Interviewer: What chemical problem does this site on archaeal small ribosomal subunit protein uS19 pose?

Designer: A binder must cover nonpolar side chains spread over a helix end, loops and strands, while accommodating a charged lysine and polar backbone groups. All structures and binding outcomes here are computed, not measured.

Interviewer: The target sequence is: MFMVKTFTYRGKTLQELQSMSNEEVAKLMPSRQRKTILKGFNKKVVKRIENNKKILALGKIPKAIRTHLRDFTIMPNMVGLQFGVHTGKEFFPVLINEEMIGHYLGEYALTRQRVRHGKAGIGATKSSTAIATRK

The starting antibody Fv is: VH: QVQLVQSGAEVKKPGASVKVSCKAFGYTGPYIFIHWVRQAPGQGLEWVGWIFLVLNIKRYAQKFQGRVTMTRDTSISTAYMELSRLRSDDTAVYYCARTNDESGEISLAYWGQGTMVTVSS VL: DIQMTQSPSSVSASVGDRVTIACQASQSVGDDVNWYQQRPGKAPQLLIYKASTLQSGVPSRFSGSGSGTDFTLTINSLQPEDFATYYCQQTSTPELTFGGGTKLEIK

The predicted pose of the binder on its target:
């Protein structure tokens, strides 16, 4: 075995979480995320998740799921999938990993709101898409 | 330029285990599937399984289920294949291979140099 | 499991010849077939994927065709470097399988 720690969330392994219903997963989440999950998810995005999980299980590379839904709660069944999350100008690629469960997609695709050019504002720190493809 | 470098040759007794490493160099995109394929002397290619290097997602060929374990260490871009309860017919060259990310298909475009594993009593 | 049956198991040919190697799947695999070349003492190399798509850097004298259960690899105008063993592989199912190989020898 390699030395990497086994991921758990509230005492559950990823495999255990993936076998649970959305309602069961919601009970493990903080109140805000629980409310979001229980409202239900966009059916088109859910279908794309299901299809891409099948492709990934075959060892193939699924296409990124493009979405404007930045407030979509990351669920256990999304781990291993790539999403294109809209930032106002483009779809930013986000590969979902285990540690992202319970967060929103938009947390990993920062919007770019700079109105001035990167011209010599002296030493000005430029805003960046600092979370490029973090797992 | 993608390159896969494997650990050196191994000689084992029946009943032992062997762990072969495969270090990936070059492109480090988000979808790195490392396949293991073996070839007994004078024989054809036999698929053993794959592991998704970035996440711990894997699939083993049915023949090896229960005897093979595939692991990875993402900090050094390395995949491992461990085969337990070795027998003489496990004597083979073990290759790691990687898909071409651009196609999105399972097509083993990049291969390691192979690791000879000899199981003899 | 899907069995991939290659024929012939070996073939002798001369430089300049045209050679065709067949691969038959035990059930339909669509176009999910790859072809590999393996020179003696070397790792395999990908030639063709998705039945007919030529891998980058592979000479155009190689071509693949077929779908469903019957597939062929064709080598037009053999060169000295083409004497090797050729394998098909299906990737349609989670249990990936190779054909038994076809050894191409110089006559």
């Amino acid at each position: 075995m390699f030395m990497v720690k086994t991921f758990t969330y509230r005492g559950k392994t990823l495999q255990e979480l993936q076998s649970m219903s959305n309602e069961e997963v919601a009970k493990l989440m903080p109140s805000r995320q629980r409310k979001t999950i229980l409202k239900g998810f966009n059916k088109k995005v859910v279908k794309r998740i299901e299809n891409n999980k099948k492709i990934l299980a075959l060892g193939k590379i699924p296409k990124a799921i493009r979405t404007h839904l930045r407030d979509f709660t990351i669920m256990p069944n999304m781990v291993g999938l790539q999403f294109g999350v809209h930032t106002g100008k483009e779809f930013f690629p986000v590969l979902i990993n285990e540690e992202m469960i319970g967060h929103y997609l938009g947390e990993y695709a920062l919007t770019r709101q700079r109105v001035r050019h990167g011209k010599a504002g002296i030493g000005a720190t430029k805003s960046s898409t600092a979370i490029a493809t973090r797992k | 330029q993608v390159q896969l470098v494997q650990s050196g040759a191994e000689v084992k007794k029946p009943g032992a285990s062997v762990k072969v490493s495969c270090k990936a160099f070059g492109y480090t995109g988000p979808y790195i599937f490392i396949h293991w394929v073996r070839q007994a002397p004078g024989q054809g290619l036999e698929w053993v399984g794959w592991i998704f290097l970035v996440l711990n997602i894997k699939r083993y060929a049915q023949k090896f289920q229960g005897r093979v374990t595939m692991t990875r260490d993402t900090s050094i871009s390395t995949a491992y294949m461990e085969l337990s309860r070795l027998r003489s017919d496990d004597t083979a060259v073990y290759y790691c291979a990687r898909t071409n990310d651009e196609s999105g298909e399972i097509s083993l475009a990049y291969w390691g140099q192979g690791t000879m594993v000899t199981v003899s009593s | 499991d899907i069995q991939m049956t290659q024929s012939p198991s070996s073939v002798s040919a001369s430089v300049g010849d045209r050679v065709t190697i067949a691969c038959q799947a035990s059930q339909s695999v669509g176009d999910d077939v790859n072809w590999y070349q393996q020179r003696p003492g070397k790792a395999p190399q990908l030639l063709i994927y998705k039945a007919s798509t030529l891998q980058s850097g592979v000479p155009s004298r190689f071509s693949g065709s077929g779908s469903g259960t019957d597939f062929t690899l064709t080598i037009n105008s053999l060169q000295p470097e083409d004497f090797a063993t050729y394998y098909c592989q299906q990737t349609s199912t989670p249990e990936l399988t190779f054909g038994g190989g076809t050894k191409l020898e110089i006559k």

Numbering is sequential along each chain. H: and L: mark the binder's heavy and light chains, and target residues have no prefix. How does combining H:Trp50Gln, H:Asn56Val and H:Asp101Tyr change affinity?

Designer: It is predicted to lower it sharply, so the start remains the running best. H:Trp50 in CDR-H2 originally rests against Leu58 and Gly59, H:Asn56 has no stable partner, and H:Asp101 in CDR-H3 grazes Ile61. The variant has no reliable placement. Losing the broad indole ring is a plausible cause, though this trial cannot separate the substitutions.

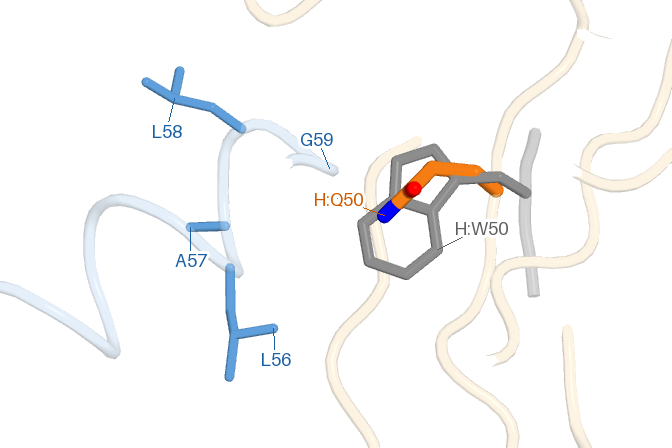
H:Trp50Gln beside Leu58 and Gly59, with the old side chain gray, the new one orange and target residues blue. Only one of the repeated predictions is pictured each time, with dashes for its possible hydrogen bonds; a bond that most other predictions lack is treated as absent in the text.

Interviewer: Is binding gained or reduced with H:Tyr31Trp, H:Phe33Tyr and L:Asp32Tyr?

Designer: Greatly reduced, in the prediction. In the running best's CDR-H1, H:Tyr31 contacts Ile61, Pro62, Gln82 and Leu95 and hydrogen-bonds to the Gln82 backbone, while H:Phe33 covers Leu56, Gly59 and Lys60. L:Asp32 in CDR-L1 forms a salt bridge with Lys60. No credible complex emerges afterward. The larger aromatics may not fit, or the lost charge may matter.

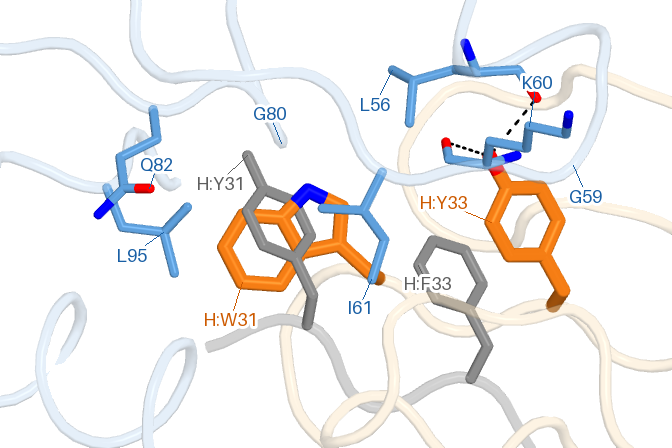
H:Tyr31Trp and H:Phe33Tyr with target Leu56, Lys60, Ile61, Gln82 and Leu95.

Interviewer: My colleague asks whether H:Arg59Asn binds differently from the running best. What is your opinion?

Designer: Predicted binding is comparable, and the substitution is not adopted. This CDR-H2 arginine hydrogen-bonds to the Ala57 backbone, whereas the shorter asparagine hardly reaches that residue. I infer that the bond contributes little, perhaps because water can replace it.

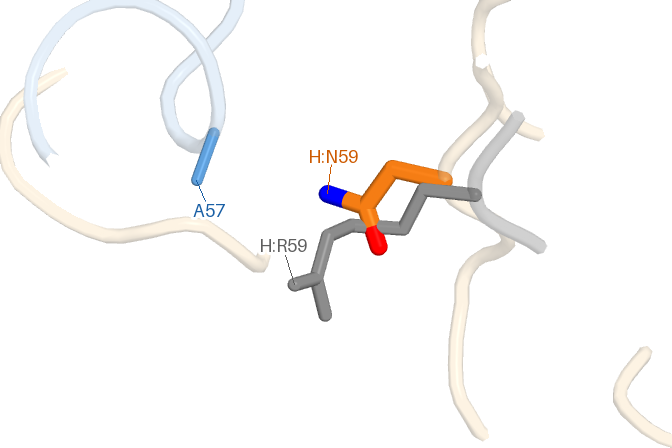
H:Arg59Asn beside target Ala57.

Interviewer: Report the expected outcome of H:Trp50Val relative to the running best.

Designer: Likely severely impaired. With valine replacing the ring that lies on Leu58 and Gly59, the binder cannot be placed with confidence. This trial isolates the position. Valine is nonpolar too, so hydrophobicity alone seems insufficient, and a need for a large, flat surface would also fit the glutamine result.

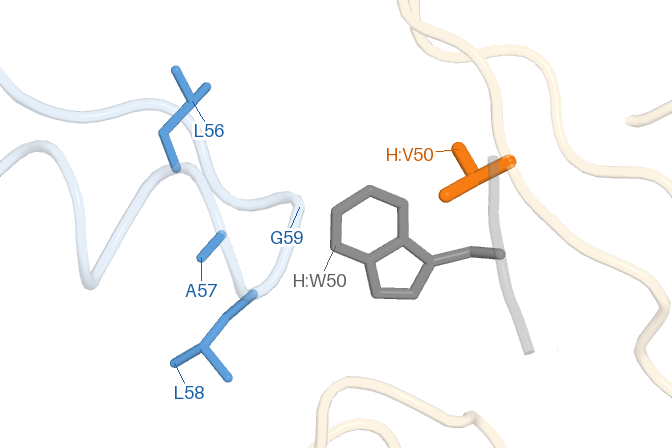
H:Trp50Val with target Leu56, Ala57, Leu58 and Gly59.

Interviewer: What do H:Arg59Tyr and H:Ile106Gln do to binding?

Designer: They weaken predicted binding. H:Tyr59 gives up the Ala57 bond and finds no lasting partner. H:Ile106 in CDR-H3 lies against Gly59 and Lys60, while glutamine keeps Gly59 and hydrogen-bonds to the Leu58 backbone. The binder moves, parting H:Phe33 from Lys60 and H:Trp50 from Leu58, and H:Tyr31 stops packing against Gln82. The new bond apparently cannot repay that lost packing.

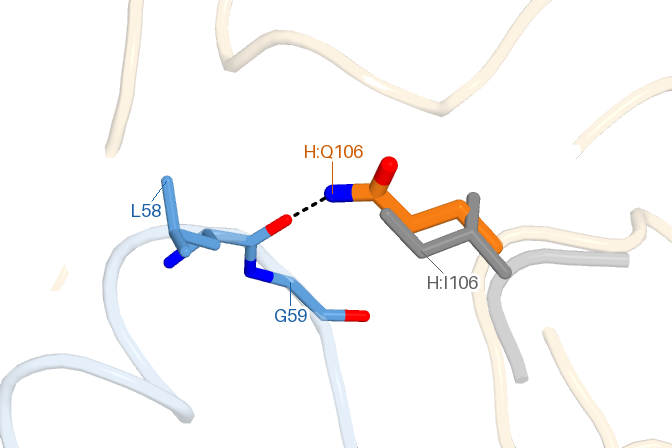
H:Ile106Gln near target Leu58 and Gly59, with the old binder laid onto the new pose.

Interviewer: How do H:Leu55Tyr, H:Asn56Ile and H:Ile106Met change affinity?

Designer: They are expected to lower it. In CDR-H2, H:Leu55 contacts Val79 and Asn97, whereas tyrosine meets Gln18, Val79 and Gly80 and hydrogen-bonds to Lys53. H:Ile56 newly reaches Gln15, and H:Met106 keeps Gly59 but not Lys60. The shifted binder loses the backbone bond from H:Gly104 to Ile61, along with H:Phe33 against Lys60 and L:Pro94 against Leu58. The added contacts seem to come at the expense of the hold around Lys60.

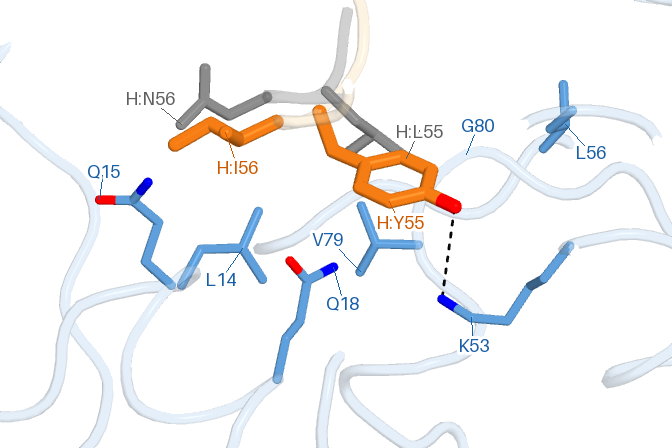
H:Leu55Tyr and H:Asn56Ile near target Gln15, Gln18, Lys53 and Val79, with the old binder laid onto the new pose.

Interviewer: Is binding gained or reduced with H:Val54Ile?

Designer: Neither; it is about unchanged in the model, so valine stays. Both side chains at this CDR-H2 position only brush Leu95. One extra carbon presumably buries too little surface to matter.

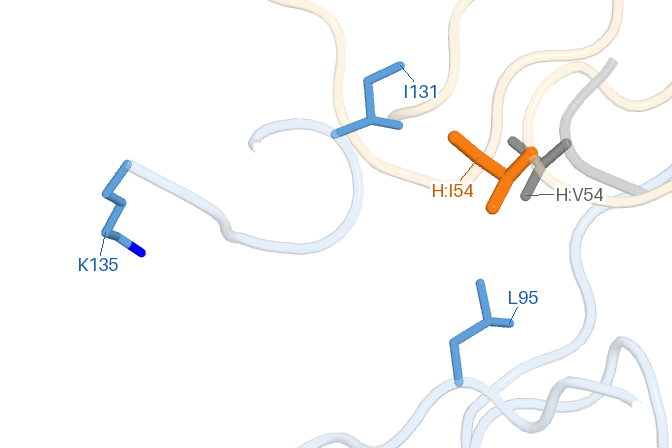
H:Val54Ile with target Leu95, Ile131 and Lys135.

Interviewer: A colleague wonders how H:Phe52Lys with L:Asp32Glu compares with the running best. Your view?

Designer: It is predicted to bind far more poorly. Beforehand, H:Phe52 in CDR-H2 lightly touches Gly80 and L:Asp32 pairs with Lys60. Afterward there is no dependable bound arrangement. Lysine may be costly in nonpolar surroundings, or the longer glutamate may misplace its charge, but neither is tested alone.

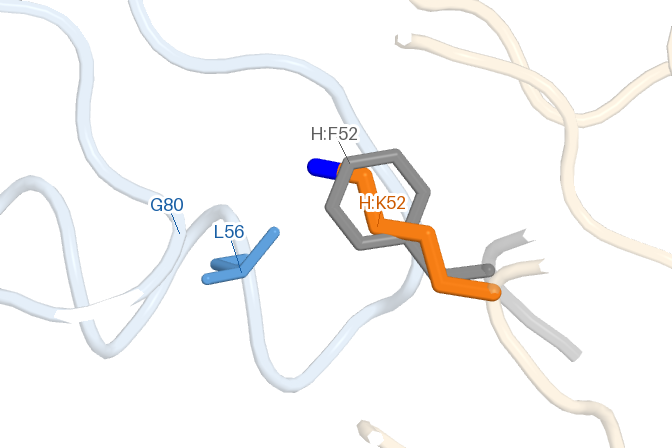
H:Phe52Lys with target Leu56 and Gly80.

Interviewer: Give the expected binding outcome of H:Gly104Thr.

Designer: Likely improved, and it becomes the running best. The CDR-H3 glycine makes a backbone-to-backbone hydrogen bond with Ile61. Threonine instead packs against that residue as the binder repositions. Having a side chain to cover the isoleucine may be worth more than the bond.

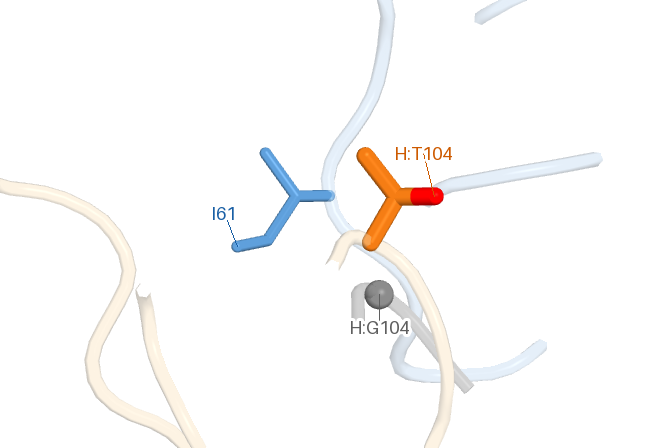
H:Gly104Thr beside target Ile61.

Interviewer: What do H:Tyr27Leu and H:Thr104Lys do to binding?

Designer: Nothing notable; modelled binding holds steady, and neither is kept. Position H:27 in CDR-H1 has no stable target contact either way. Despite a shift in pose, H:Lys104 lies against Ile61 as threonine does. Its hydrocarbon stem may supply similar cover, suggesting some freedom in the side chain here.

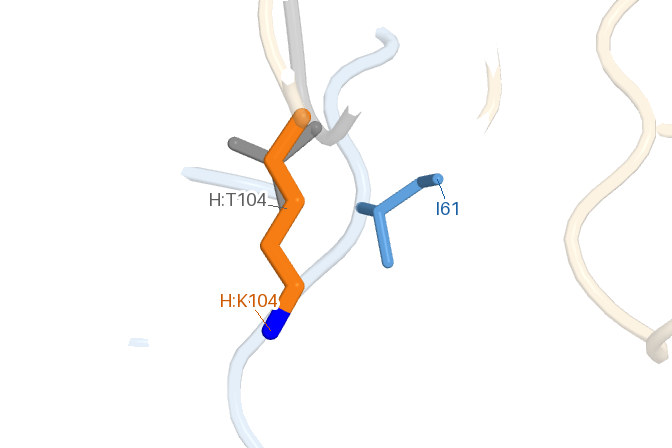
H:Thr104Lys beside target Ile61.

Interviewer: How does L:Thr93Gly change affinity?

Designer: It lowers the computed affinity. This CDR-L3 threonine has no persistent contact, while glycine grazes Leu58, and the salt bridge from L:Asp32 to Lys60, absent in the running best, returns. Those contacts do not explain the decline. Added loop flexibility is one possibility.

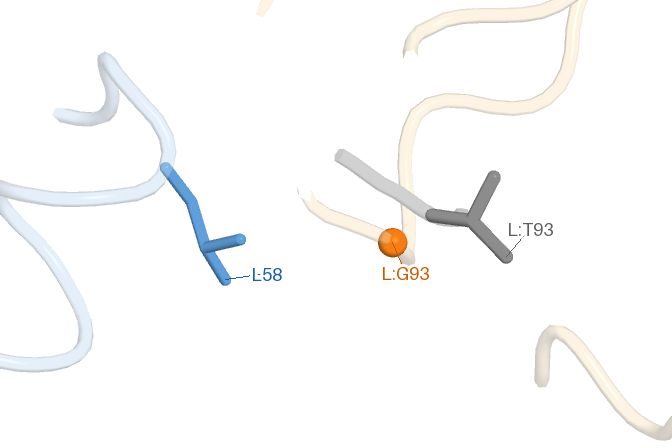
L:Thr93Gly beside target Leu58.

Interviewer: Is binding gained or reduced with H:Gly29Asp, H:Val54Phe and L:Val33Leu?

Designer: Gained, by prediction, and all three enter the running best. Where valine only brushes Leu95, H:Phe54 lies against Gly80, Leu95 and Asn97. H:Asp29 in CDR-H1 picks up a faint contact with Arg134, and position L:33 in CDR-L1 stays unengaged.

As the binder shifts, H:Phe33 gains Ile61, H:Phe52 gains Leu56, and H:Leu55 trades Asn97 for Gly80. H:Tyr31 loses Pro62 and its bond to the Gln82 backbone. The new ring plausibly fills space that valine and isoleucine cannot, but the credit belongs to the set.

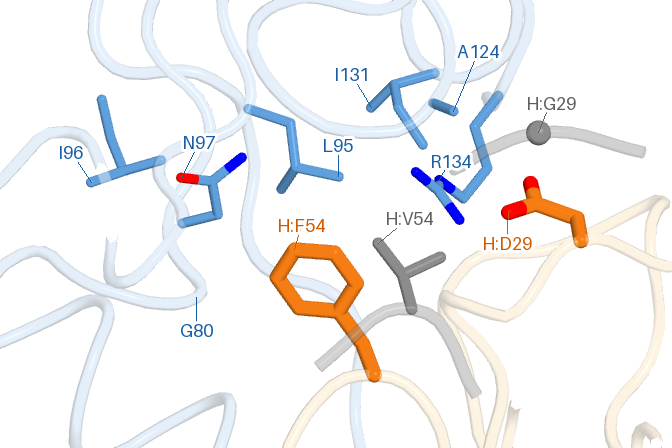
H:Val54Phe and H:Gly29Asp with target Gly80, Leu95, Asn97 and Arg134.

Interviewer: My colleague asks whether H:Ile57Ser with H:Thr99Pro binds differently from the running best. What do you think?

Designer: It is predicted to bind more strongly, and both are carried forward. H:Ile57 in CDR-H2 just touches Leu56, while serine makes no regular contact. Neither residue at H:99 in CDR-H3 engages the target. The pose changes, but the contacts leave the gain unexplained. Proline might favor a useful loop shape.

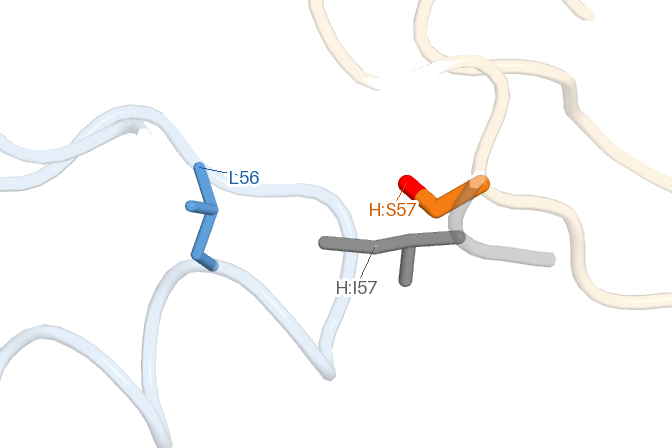
H:Ile57Ser beside target Leu56.

Interviewer: Report the expected outcome of H:Tyr31Ser, H:Leu55Met and H:Glu102Tyr.

Designer: Likely much impaired. In the running best, H:Tyr31 spans Ile61, Gln82 and Leu95 and now hydrogen-bonds to the Gly80 backbone. H:Leu55 covers Val79 and Gly80, and H:Glu102 in CDR-H3 has no steady partner. The variant yields no trustworthy pose. Serine is too short to span what tyrosine does, which is my suspicion, although the other substitutions may contribute.

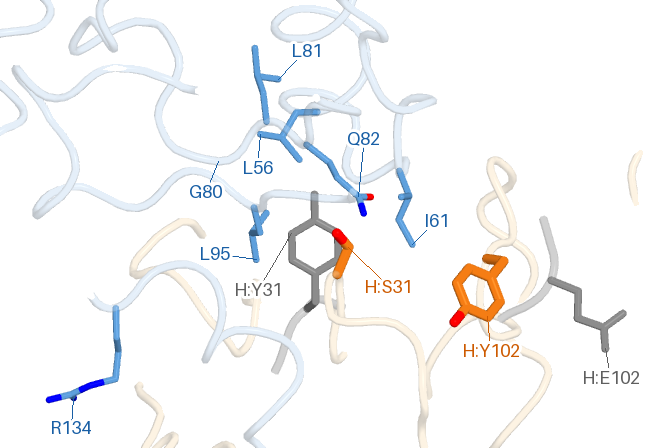
H:Tyr31Ser and H:Glu102Tyr with target Ile61, Gly80, Gln82, Leu95 and Arg134.

Interviewer: What do H:Ala109His, L:Thr93Gly and L:Leu96His do to binding?

Designer: Predicted binding stays about level, so the running best stands. Positions H:109 in CDR-H3 and L:93 lack stable contacts before and after. In CDR-L3, L:His96 replaces an unengaged leucine and hydrogen-bonds to the Leu58 backbone. The binder moves, losing the salt bridge from H:Glu105 to Lys60 and the packing of L:Pro94 on Leu58. Gains and losses may cancel, masking any cost of the glycine.

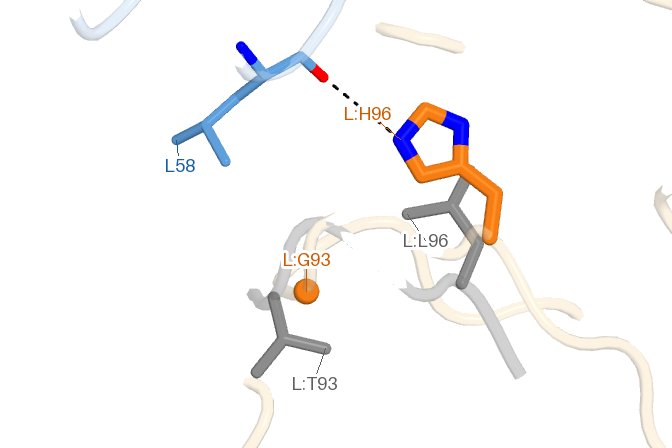
L:Leu96His and L:Thr93Gly beside target Leu58.

Interviewer: How do H:Tyr31Asn and H:Asp101Ala change affinity?

Designer: They are expected to lower it greatly. In a shifted pose, H:Asn31 keeps only Leu95, giving up tyrosine's contacts with Ile61 and Gln82 and its bond to Gly80. Position H:101 has no consistent contact either way. The missing ring seems the likelier cause, in keeping with the serine variant.

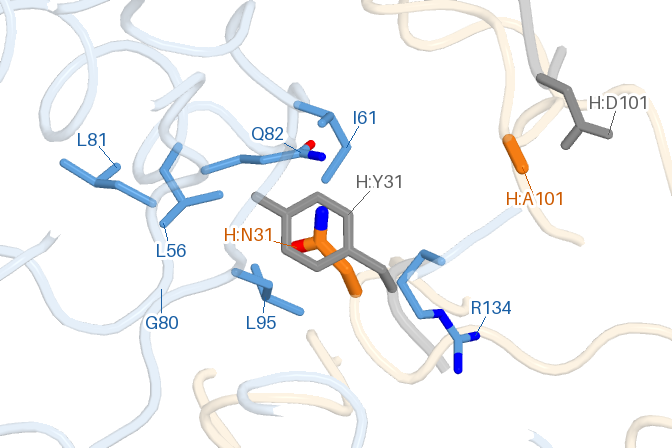
H:Tyr31Asn and H:Asp101Ala with target Ile61, Gly80, Gln82, Leu95 and Arg134.

Interviewer: Is binding gained or reduced with H:Asp29Ser, H:Asn100Arg and H:Asp101Ala?

Designer: Neither; computed binding is similar, and none is retained. These CDR-H1 and CDR-H3 positions have no firm target contact before or after. The pose moves, separating H:Thr104 from Ile61 and H:Glu105 from Lys60, so neither contact looks indispensable. H:Asp101Ala is tolerated in this company, which supports, without proving, the tyrosine explanation for the previous trial.

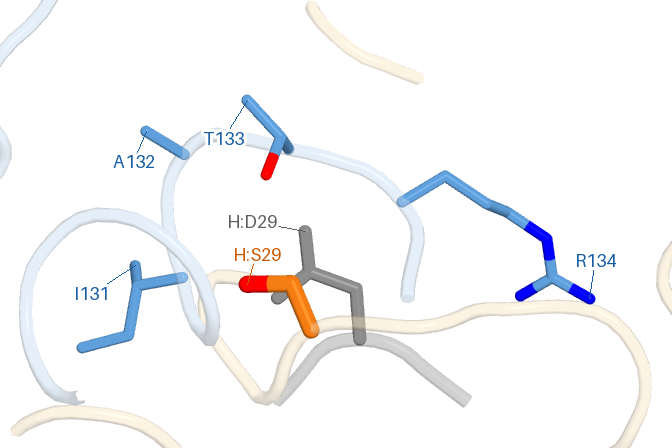
H:Asp29Ser with target Ile131, Ala132, Thr133 and Arg134.

Interviewer: Which design is best overall?

Designer: The one carrying H:Gly29Asp, H:Val54Phe, H:Ile57Ser, H:Thr99Pro, H:Gly104Thr and L:Val33Leu. It is predicted to bind far better than the start, with a confidently modelled interface.

Its sequence is: VH: QVQLVQSGAEVKKPGASVKVSCKAFGYTDPYIFIHWVRQAPGQGLEWVGWIFLFLNSKRYAQKFQGRVTMTRDTSISTAYMELSRLRSDDTAVYYCARPNDESTEISLAYWGQGTMVTVSS VL: DIQMTQSPSSVSASVGDRVTIACQASQSVGDDLNWYQQRPGKAPQLLIYKASTLQSGVPSRFSGSGSGTDFTLTINSLQPEDFATYYCQQTSTPELTFGGGTKLEIK

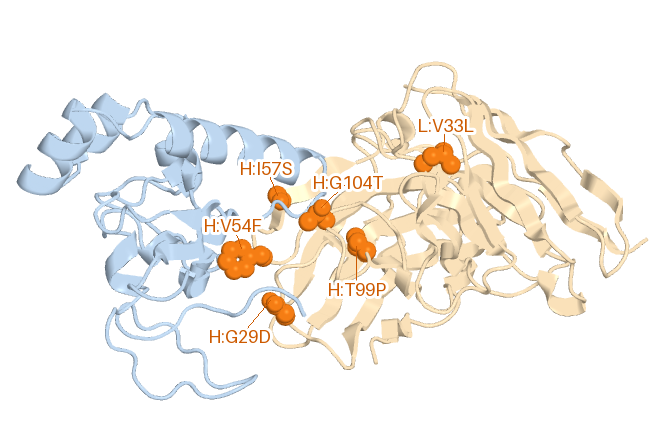
The final complex, with the target pale blue, the binder pale orange and side chains that differ from the start as orange spheres.

Interviewer: What does this target want from a binder?

Designer: The predictions favor a largely aromatic heavy-chain surface across two patches. On the stretch from Leu56 to Ile61, that means rings at H:Phe33, H:Trp50 and H:Phe52, supported by nonpolar H:Ile106 and L:Pro94. Around Val79, Gly80 and Leu95, it means nonpolar bulk at H:Phe54 and H:Leu55. H:Tyr31 links the patches and bonds to the target backbone. Position H:104 favors threonine over glycine and appears to accept lysine. H:Glu105 pairs with Lys60 and H:Arg59 bonds to Ala57, though both interactions seem expendable.

The predictions argue against shrinking H:Trp50 and against glycine alone at L:93. Less directly, since the evidence comes from combined substitutions, they disfavor replacing H:Tyr31 or H:Ile106 and putting a charge at H:52. Above all, they favor preserving the central packing over adding hydrogen bonds at its expense.